Design review of a minibinder against a ubiquitin-like domain-containing protein

The target was a ubiquitin-like domain-containing protein from Eubacteriales, possibly a single domain of it.

Target sequence: METKLLITLDIASISQSFEVLVPDFLKVKELIPLFVKIAEELSGKMYQSSGTEFLCSCAENTLLDANSTLGEYHIKNGDRFILL

Starting binder sequence: MTKEEVEKFFKEAEGEDYEKYINIAKAFKEEGLSAKLLLQLVEKHRNRAKRNKDEKDKKTKEFLTYAIKAAFMKGVITEEEADELLEELNN

Backbone model:
């Protein structure tokens, strides 16, 4: 079963946001490298990763655990996340 | 630490790092994120660093140091909160 979530990804360091469609079964540790690549490509290489990124939920004001999936957090379409 | 000390710190670090951390602090303010989230990040770092002492841990500590200072400078957290977070980060 493929469940995909449409989320808003806020790349805080460059003040840019992107809408991203993600499978709910990927672990956060797998999502972070993908989000970094998206940030680098869509910002025209303005974003420069240091490899220290955290993924945070705005609605829950919390750090997402690297070994959890978005499906485990009961994420709704339209939820906002911050990549730090 | 004082806001004057933090302002001097960032002026001496002018360039990409300054704008990056100011943008992060601004995002915290706009989304209503706070000392609680910063504490979660610090605690996550400390727990990982107890088991690993690598280059990524050093970079993460630097990131959190700068993010805490920027959050304090922009009024997202108080001086007391910043001092406690930095003390916890360096424990």
């Amino acid at each position: 079963m493929e469940t995909k979530l449409l989320i808003t990804l806020d790349i805080a360091s460059i003040s840019q946001s992107f809408e991203v469609l993600v499978p709910d079964f990927l672990k956060v540790k797998e999502l972070i490298p993908l989000f970094v690549k998206i940030a680098e490509e869509l910002s025209g290489k303005m974003y420069q990763s240091s490899g220290t990124e955290f993924l945070c939920s705005c609605a829950e004001n919390t750090l997402l655990d690297a070994n959890s999936t978005l499906g485990e957090y009961h994420i709704k379409n339209g939820d906002r996340f911050i990549l730090l | 630490m004082t806001k004057e000390e933090v302002e001097k710190f960032f002026k001496e670090a002018e360039g990409e790092d300054y704008e990056k951390y100011i943008n992060i602090a601004k995002a915290f303010k706009e989304e209503g994120l706070s000392a609680k989230l910063l504490l979660q990040l610090v605690e996550k770092h400390r727990n990982r660093a107890k088991r690993n002492k690598d280059e990524k841990d050093k970079k993460t500590k630097e990131f959190l140091t700068y993010a805490i200072k920027a959050a304090f400078m922009k009024g997202v957290i108080t001086e007391e909160e910043a001092d406690e977070l930095l003390e916890e980060l360096n424990n």

Every structure and outcome described here was computed, and none was confirmed by experiment.

The N91Q design was predicted to bind the target about as well as the starting design, which served as the first reference. Neither Asn91, at the binder's C-terminal end, nor the longer glutamine made steady contact with the target. The mutation was not kept.

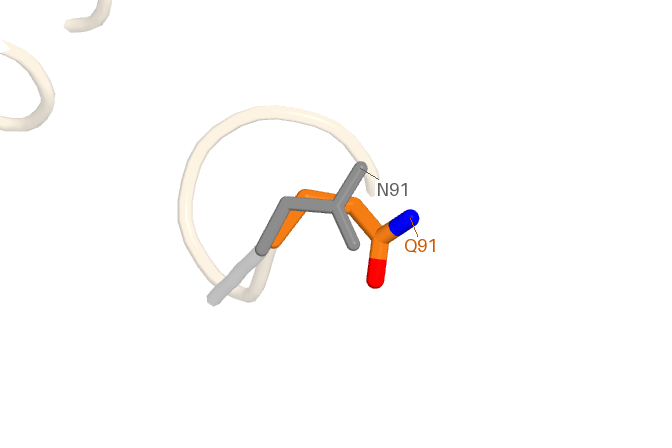
N91Q, with no target residue near enough to draw; close-ups show the old side chain in gray, the new in orange and target residues in blue. In every panel, a dashed line is a polar contact in that particular model; a bond that most other predictions lack is treated as absent in the text.

What K44H produced in the prediction was much tighter binding. Lys44, in the binder's third helix, had rested against the target's Leu63, whereas histidine reached both Leu63 and Phe54. A compact, mostly uncharged ring probably suited this hydrophobic patch better than a flexible, charged chain. Nearby, the binder's Leu33 gained contact with the target's Cys58 and Ile82, and its Gln40 hydrogen-bonded to the backbone of target Asn61, although binder Glu31 left Ile82. This design became the reference.

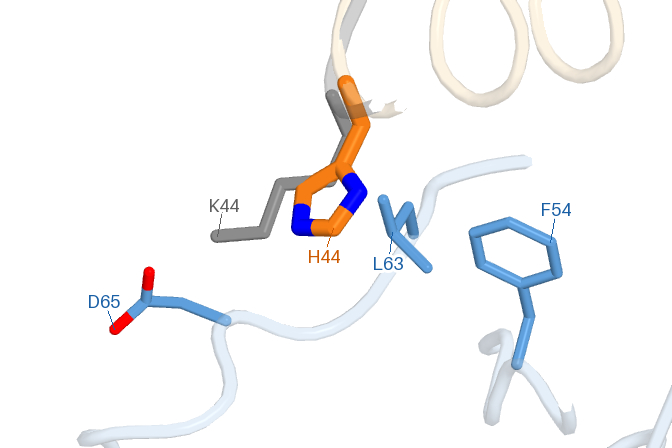
K44H with the target's Phe54, Leu63 and Asp65.

After E31R and D57S together, the predicted affinity was higher. Glu31, in the binder's second helix, had formed a salt bridge with the target's Arg80 while sitting near the like charge of target Asp10. Arginine reversed the arrangement, bridging to Asp10 and lying near Arg80, and still packed against Arg80 and Cys58. Binder position 57, in the fourth helix, had no steady contact before or after, and binder Ile24 lost touch with target Leu84. Pairing with Asp10 may have been the better trade, but neither mutation was tested alone. Both were carried into the new reference.

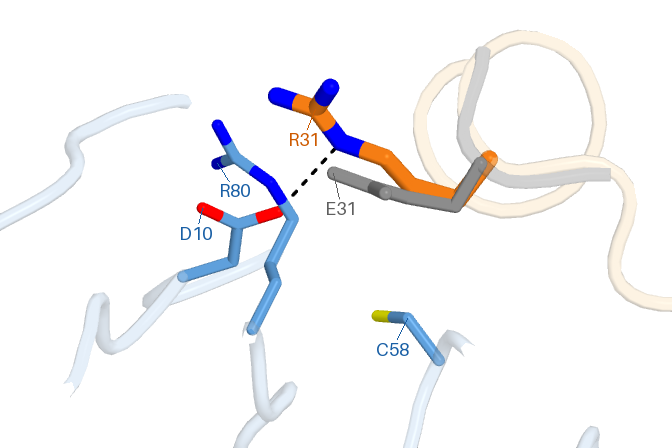
E31R with the target's Asp10, Cys58 and Arg80.

The call for K69A was that predicted binding stayed flat. Neither lysine nor alanine at this site in the binder's fourth helix engaged the target, so the lost charge apparently mattered little. The reference stood.

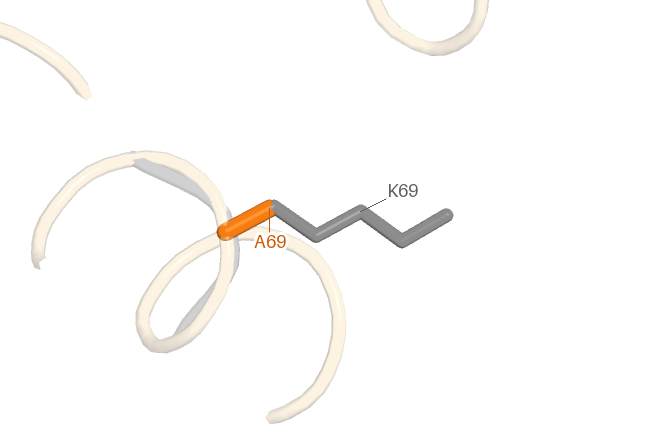
K69A, with no target residue close enough to be drawn.

With F63I, the binder was expected to bind far worse. Its Phe63, in the fourth helix, had packed against the target's Phe54 and Leu84, while isoleucine only grazed target Ser50 and Thr52. The shorter, branched side chain was still hydrophobic but apparently could not fill the ring's place. Binder Ala27, Leu33 and Ser34 also lost contacts, and new ones from binder Ile24 to target Leu84 and binder Lys59 to target Thr52 did not compensate. Phe63 was retained.

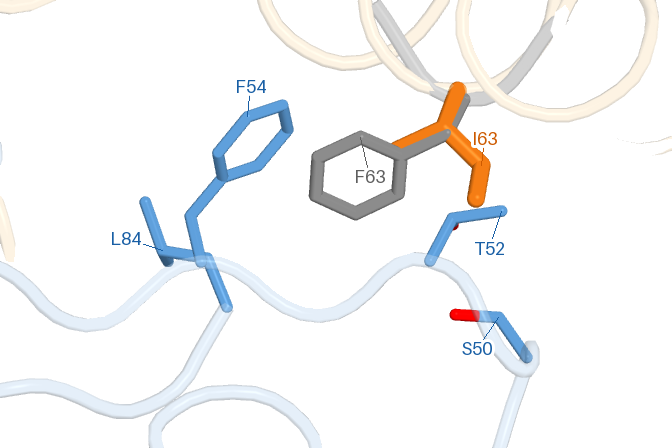
F63I with the target's Ser50, Thr52, Phe54 and Leu84.

The design combining S34T and K56Q was likely to bind about as well as the reference. In the loop after the binder's second helix, threonine preserved the hydrogen bonds from Ser34 to the target's Asn61, as suits another small hydroxyl residue. In the fourth helix, Lys56 had only brushed target Gly51 and Thr52, whereas glutamine packed against Gly51 and hydrogen-bonded to its backbone. Binder Phe63 gained contact with Thr52, but binder Gln40 lost its bond to the Asn61 backbone. These changes may have offset one another, and neither mutation was kept.

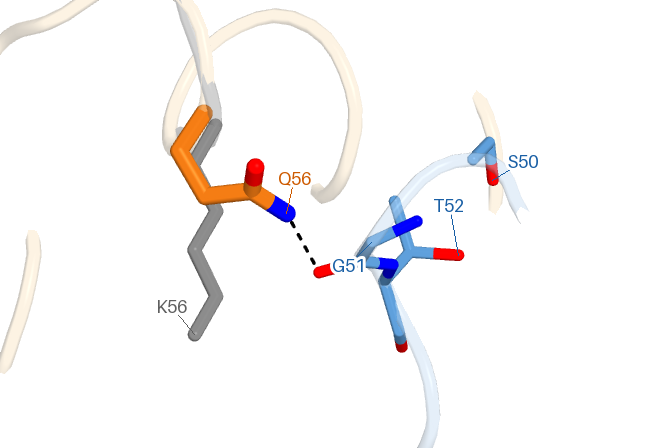
K56Q with the target's Ser50, Gly51 and Thr52.

Y18R left modelled binding essentially unaltered. Position 18 lay in the binder's second helix, but neither the aromatic ring nor the positively charged replacement had steady contact with the target. The reference kept its tyrosine.

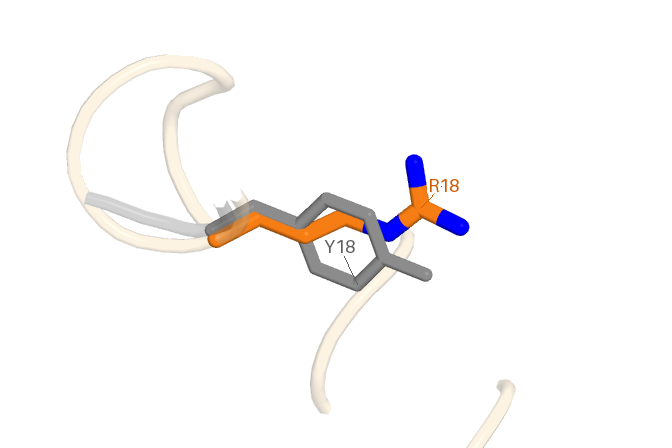
Y18R, which had no target residue near enough to show.

After K20F and K56T, the computed affinity was far lower. Phenylalanine packed against the target's Ser13, as Lys20 in the binder's second helix had, and threonine skimmed target Gly51 and Thr52 as Lys56 had. Binder Ser34 lost its backbone hydrogen bond to target Asn61, but the contacts did little to explain so large a drop. This design alone could not separate the mutations, and both were discarded.

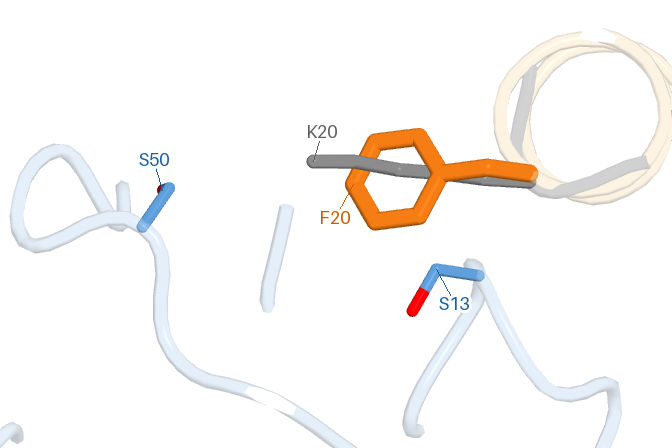
K20F with the target's Ser13 and Ser50.

For E80K, predicted binding came out flat. The mutation reversed a charge in the binder's fifth helix, where neither side chain made steady contact with the target, presumably leaving the charge nothing to act on. It was not adopted.

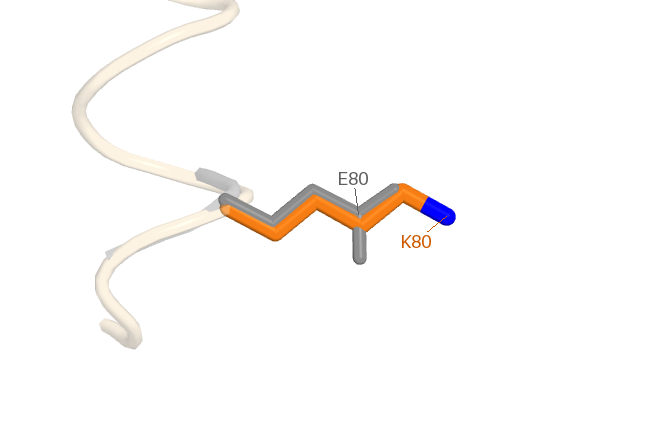
E80K, with no target residue within drawing range.

With I24A and R31Q, the binder was predicted to bind far worse. In its second helix, Ile24 had packed against the target's Ala12 and Ser13, and Arg31 had formed the salt bridge with target Asp10. The new design could not be placed reliably on the target, so its contacts were unknown. Losing hydrophobic bulk and a charge pair at once could plausibly have loosened this helix's hold, but each mutation's share was unresolved. The reference was unchanged.

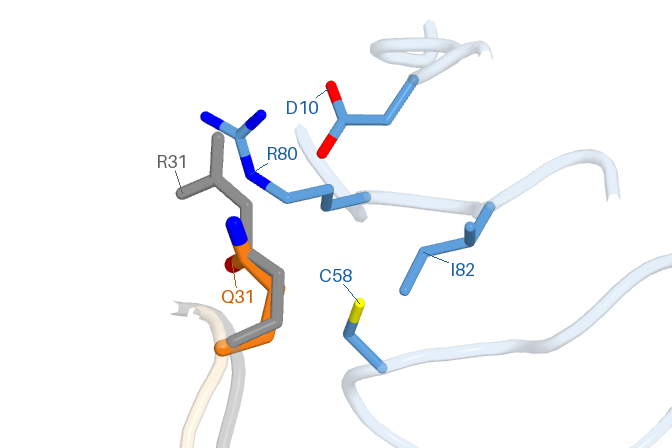
R31Q with the target's Asp10, Cys58, Arg80 and Ile82.

The L37R design was expected to bind far less avidly than the reference. Leu37, in the binder's third helix, had nestled against the target's Cys56, Asn61, Thr62 and Leu63. With arginine, no dependable binding arrangement emerged. A long, charged side chain was probably hard to accommodate in a snug site with no charged partner among those residues. Leu37 stayed.

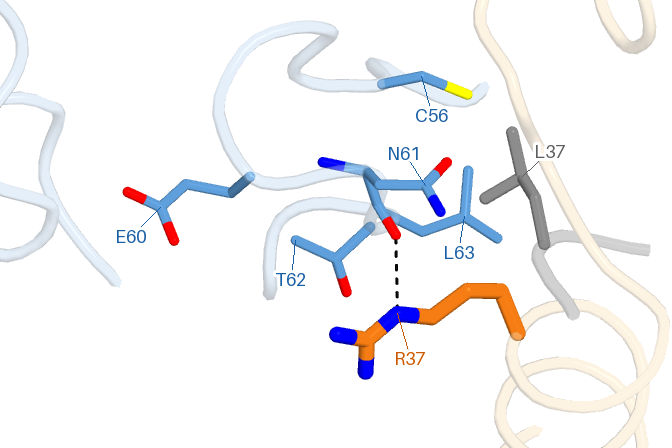
L37R with the target's Cys56, Glu60, Asn61, Thr62 and Leu63.

What R31Y gave was essentially unaltered predicted binding. Tyrosine replaced the salt bridge to the target's Asp10 with hydrogen bonds to both Asp10 and Arg80, and packed against them and Cys58. Binder Ile24 regained target Leu84, while binder Ala27 left target Ala12 and binder Gln40 lost its bond to the backbone of target Asn61. A positive charge therefore seemed dispensable here, perhaps because a hydroxyl can serve both charged neighbors without repelling either. Arg31 remained in the reference.

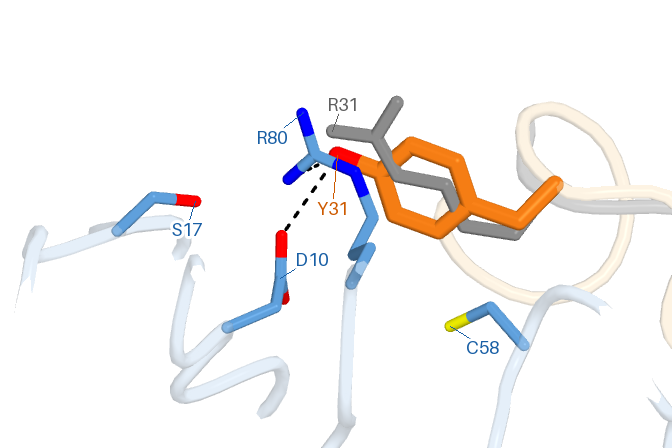
R31Y with the target's Asp10, Ser17, Cys58 and Arg80.

After N23L and R31E, the modelled affinity was much lower. Asn23, in the binder's second helix, had hydrogen-bonded to the target's Ser15 and the backbone of Ser13. Leucine touched both serines but could bond to neither. Glu31 restored the salt bridge with target Arg80, along with the like-charge approach to Asp10. The earlier reference with Glu31 had trailed by a smaller margin, suggesting that the lost hydrogen bonds contributed, though N23L was not isolated. Neither mutation was kept.

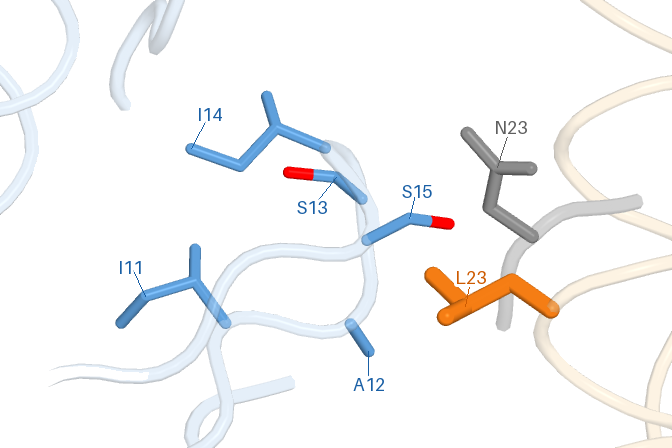
N23L with the target's Ile11, Ala12, Ser13, Ile14 and Ser15.

The call for K20L with F28E was that predicted binding fell sharply. In the binder's second helix, Lys20 had lain against the target's Ser13 and Phe28 against its Leu84. The prediction did not settle on a trustworthy complex. A carboxylate beside leucine would be a poor chemical match, but removing the lysine could also have mattered. Both mutations were dropped.

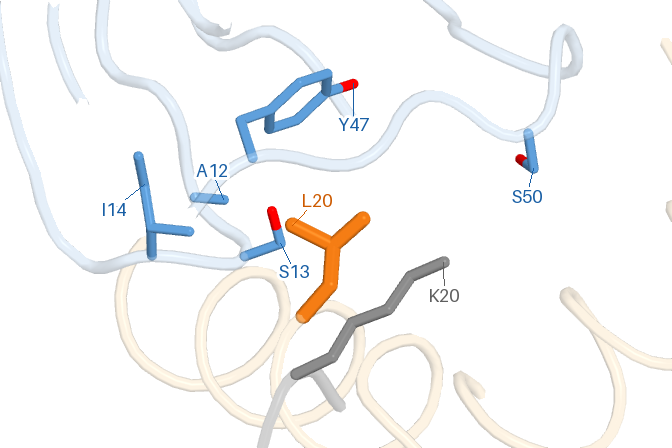
K20L, with the variant laid onto the earlier design's pose, beside the target's Ala12, Ser13, Ile14, Tyr47 and Ser50.

With K56T alone, the binder was expected to bind about equally well, and the reference stood. Threonine, like lysine, made only glancing contact with the target's Gly51 and Thr52. This pointed to K20F as the likely source of the earlier pair's large drop, unless the two acted jointly. A bulky ring may have suited the polar surface at target Ser13 less well than flexible lysine.

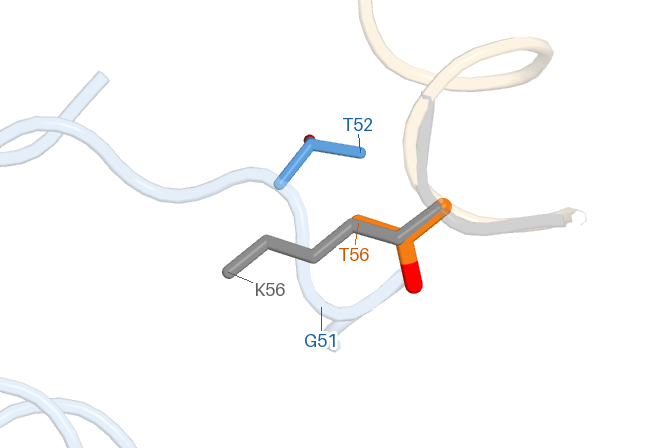
K56T with the target's Gly51 and Thr52.

The L64A design was predicted to bind much less avidly than the reference. Leu64, in the binder's fourth helix, had only grazed the target's Phe54, and alanine made no steady contact. That small direct loss hardly explained the result, but contacts shifted widely. The binder's Ile24, Ala27 and Leu33 lost touch with target Ser13, Ala12 and Cys58, respectively, while its Arg31, Lys36 and Gln40 gained contacts. Leu64 may have supported the packing that positioned the binder's helices, and it was retained.

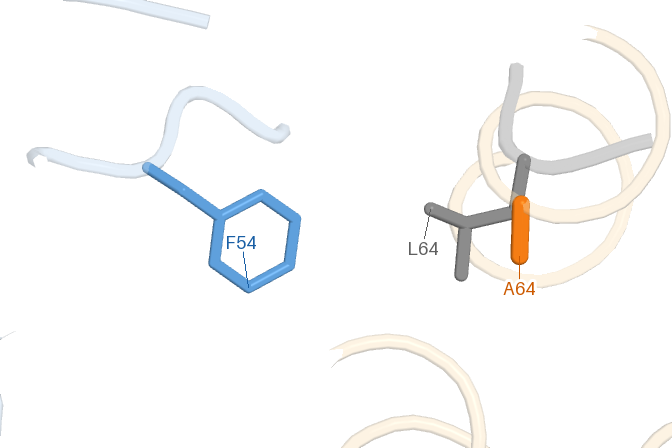
L64A with the target's Phe54.

G32K with K36G yielded about the same computed binding. Gly32, in the loop after the binder's second helix, had scarcely touched the target's Asn61. Lysine hydrogen-bonded to that residue through its backbone, although binder Leu33 stopped packing there. In the third helix, glycine gave up the faint contacts of Lys36 with target Glu60, Asn61 and Thr62. These exchanges appeared peripheral, and neither mutation was carried forward.

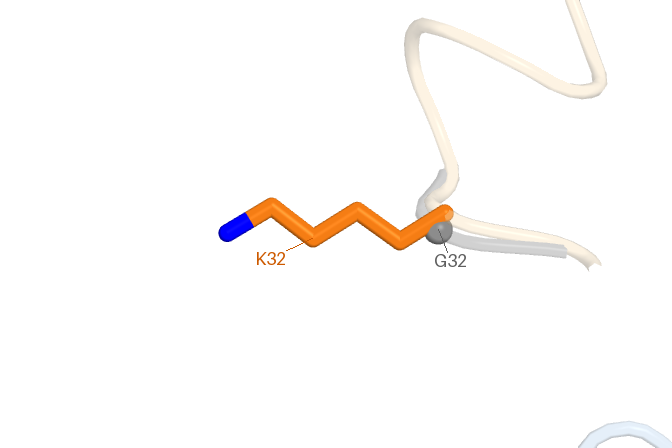
G32K, with no target residue close enough to appear.

After F28N, the predicted affinity was far lower. The binder's Phe28 had packed against the target's Leu84, whereas the smaller, polar asparagine only brushed Ile82 and Leu84. Binder Leu33 also lost target Cys58, and binder Ser34 and Leu37 lost contacts with target Asn61. This single mutation suggested that the site needed hydrophobic bulk, consistent with the earlier design containing F28E. Phe28 was kept.

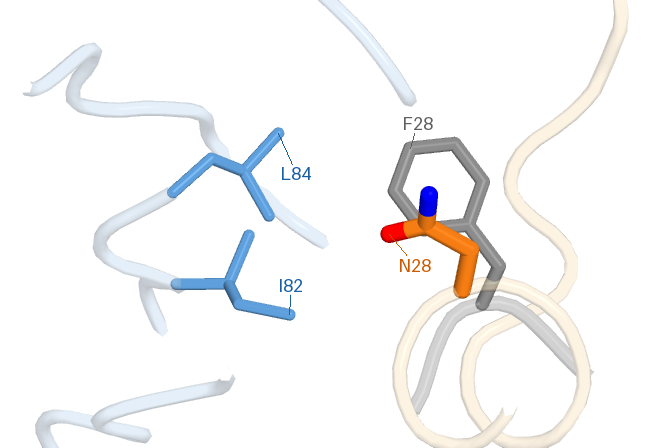
F28N with the target's Ile82 and Leu84.

The best design overall carried K44H, E31R and D57S. It was predicted to bind far better than the starting design, with a confidently modelled interface.

Final binder sequence: MTKEEVEKFFKEAEGEDYEKYINIAKAFKERGLSAKLLLQLVEHHRNRAKRNKDEKSKKTKEFLTYAIKAAFMKGVITEEEADELLEELNN

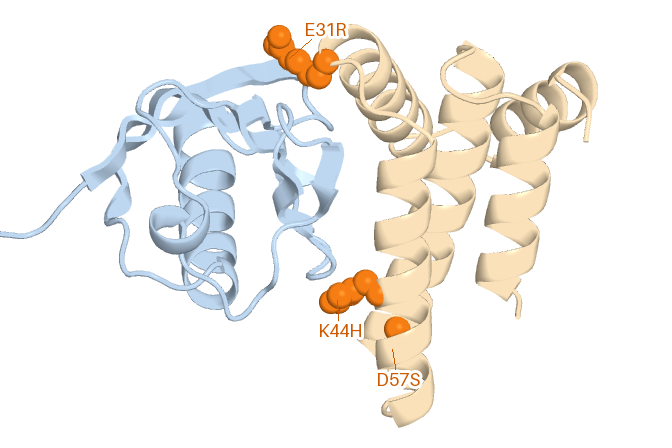
The final complex, with the target in pale blue, the binder in pale orange and side chains that differ from the start as orange spheres.

Taken together, the predictions favored close coverage of the target's hydrophobic strand residues Phe54, Leu63 and Leu84. On the binder, that meant aromatic rings at Phe28 and Phe63, histidine rather than lysine at 44, and leucine at 37, with Leu64 apparently providing support. The binder's Leu33, Leu41 and Thr60 also packed at the interface but were never varied.

Around that patch, the predictions favored polar partners: binder Arg31 or Tyr31 for the target's Asp10 and Arg80, and a small hydroxyl residue at binder position 34 for target Asn61. Binder Gln40 bonded to the target's backbone but went untested. The case for keeping binder Lys20, Asn23 and Ile24 along the target's Ala12 to Ser15 rested on paired mutations and was less certain.

The changes to avoid, by these predictions, were a charged side chain like arginine at binder position 37, smaller residues at 28, 63 or 64, and probably a bulky ring at 20 or a return to glutamate at 31. The substitutions tried at binder positions 18, 32, 36, 56, 69, 80 and 91 were tolerated but offered no predicted gain.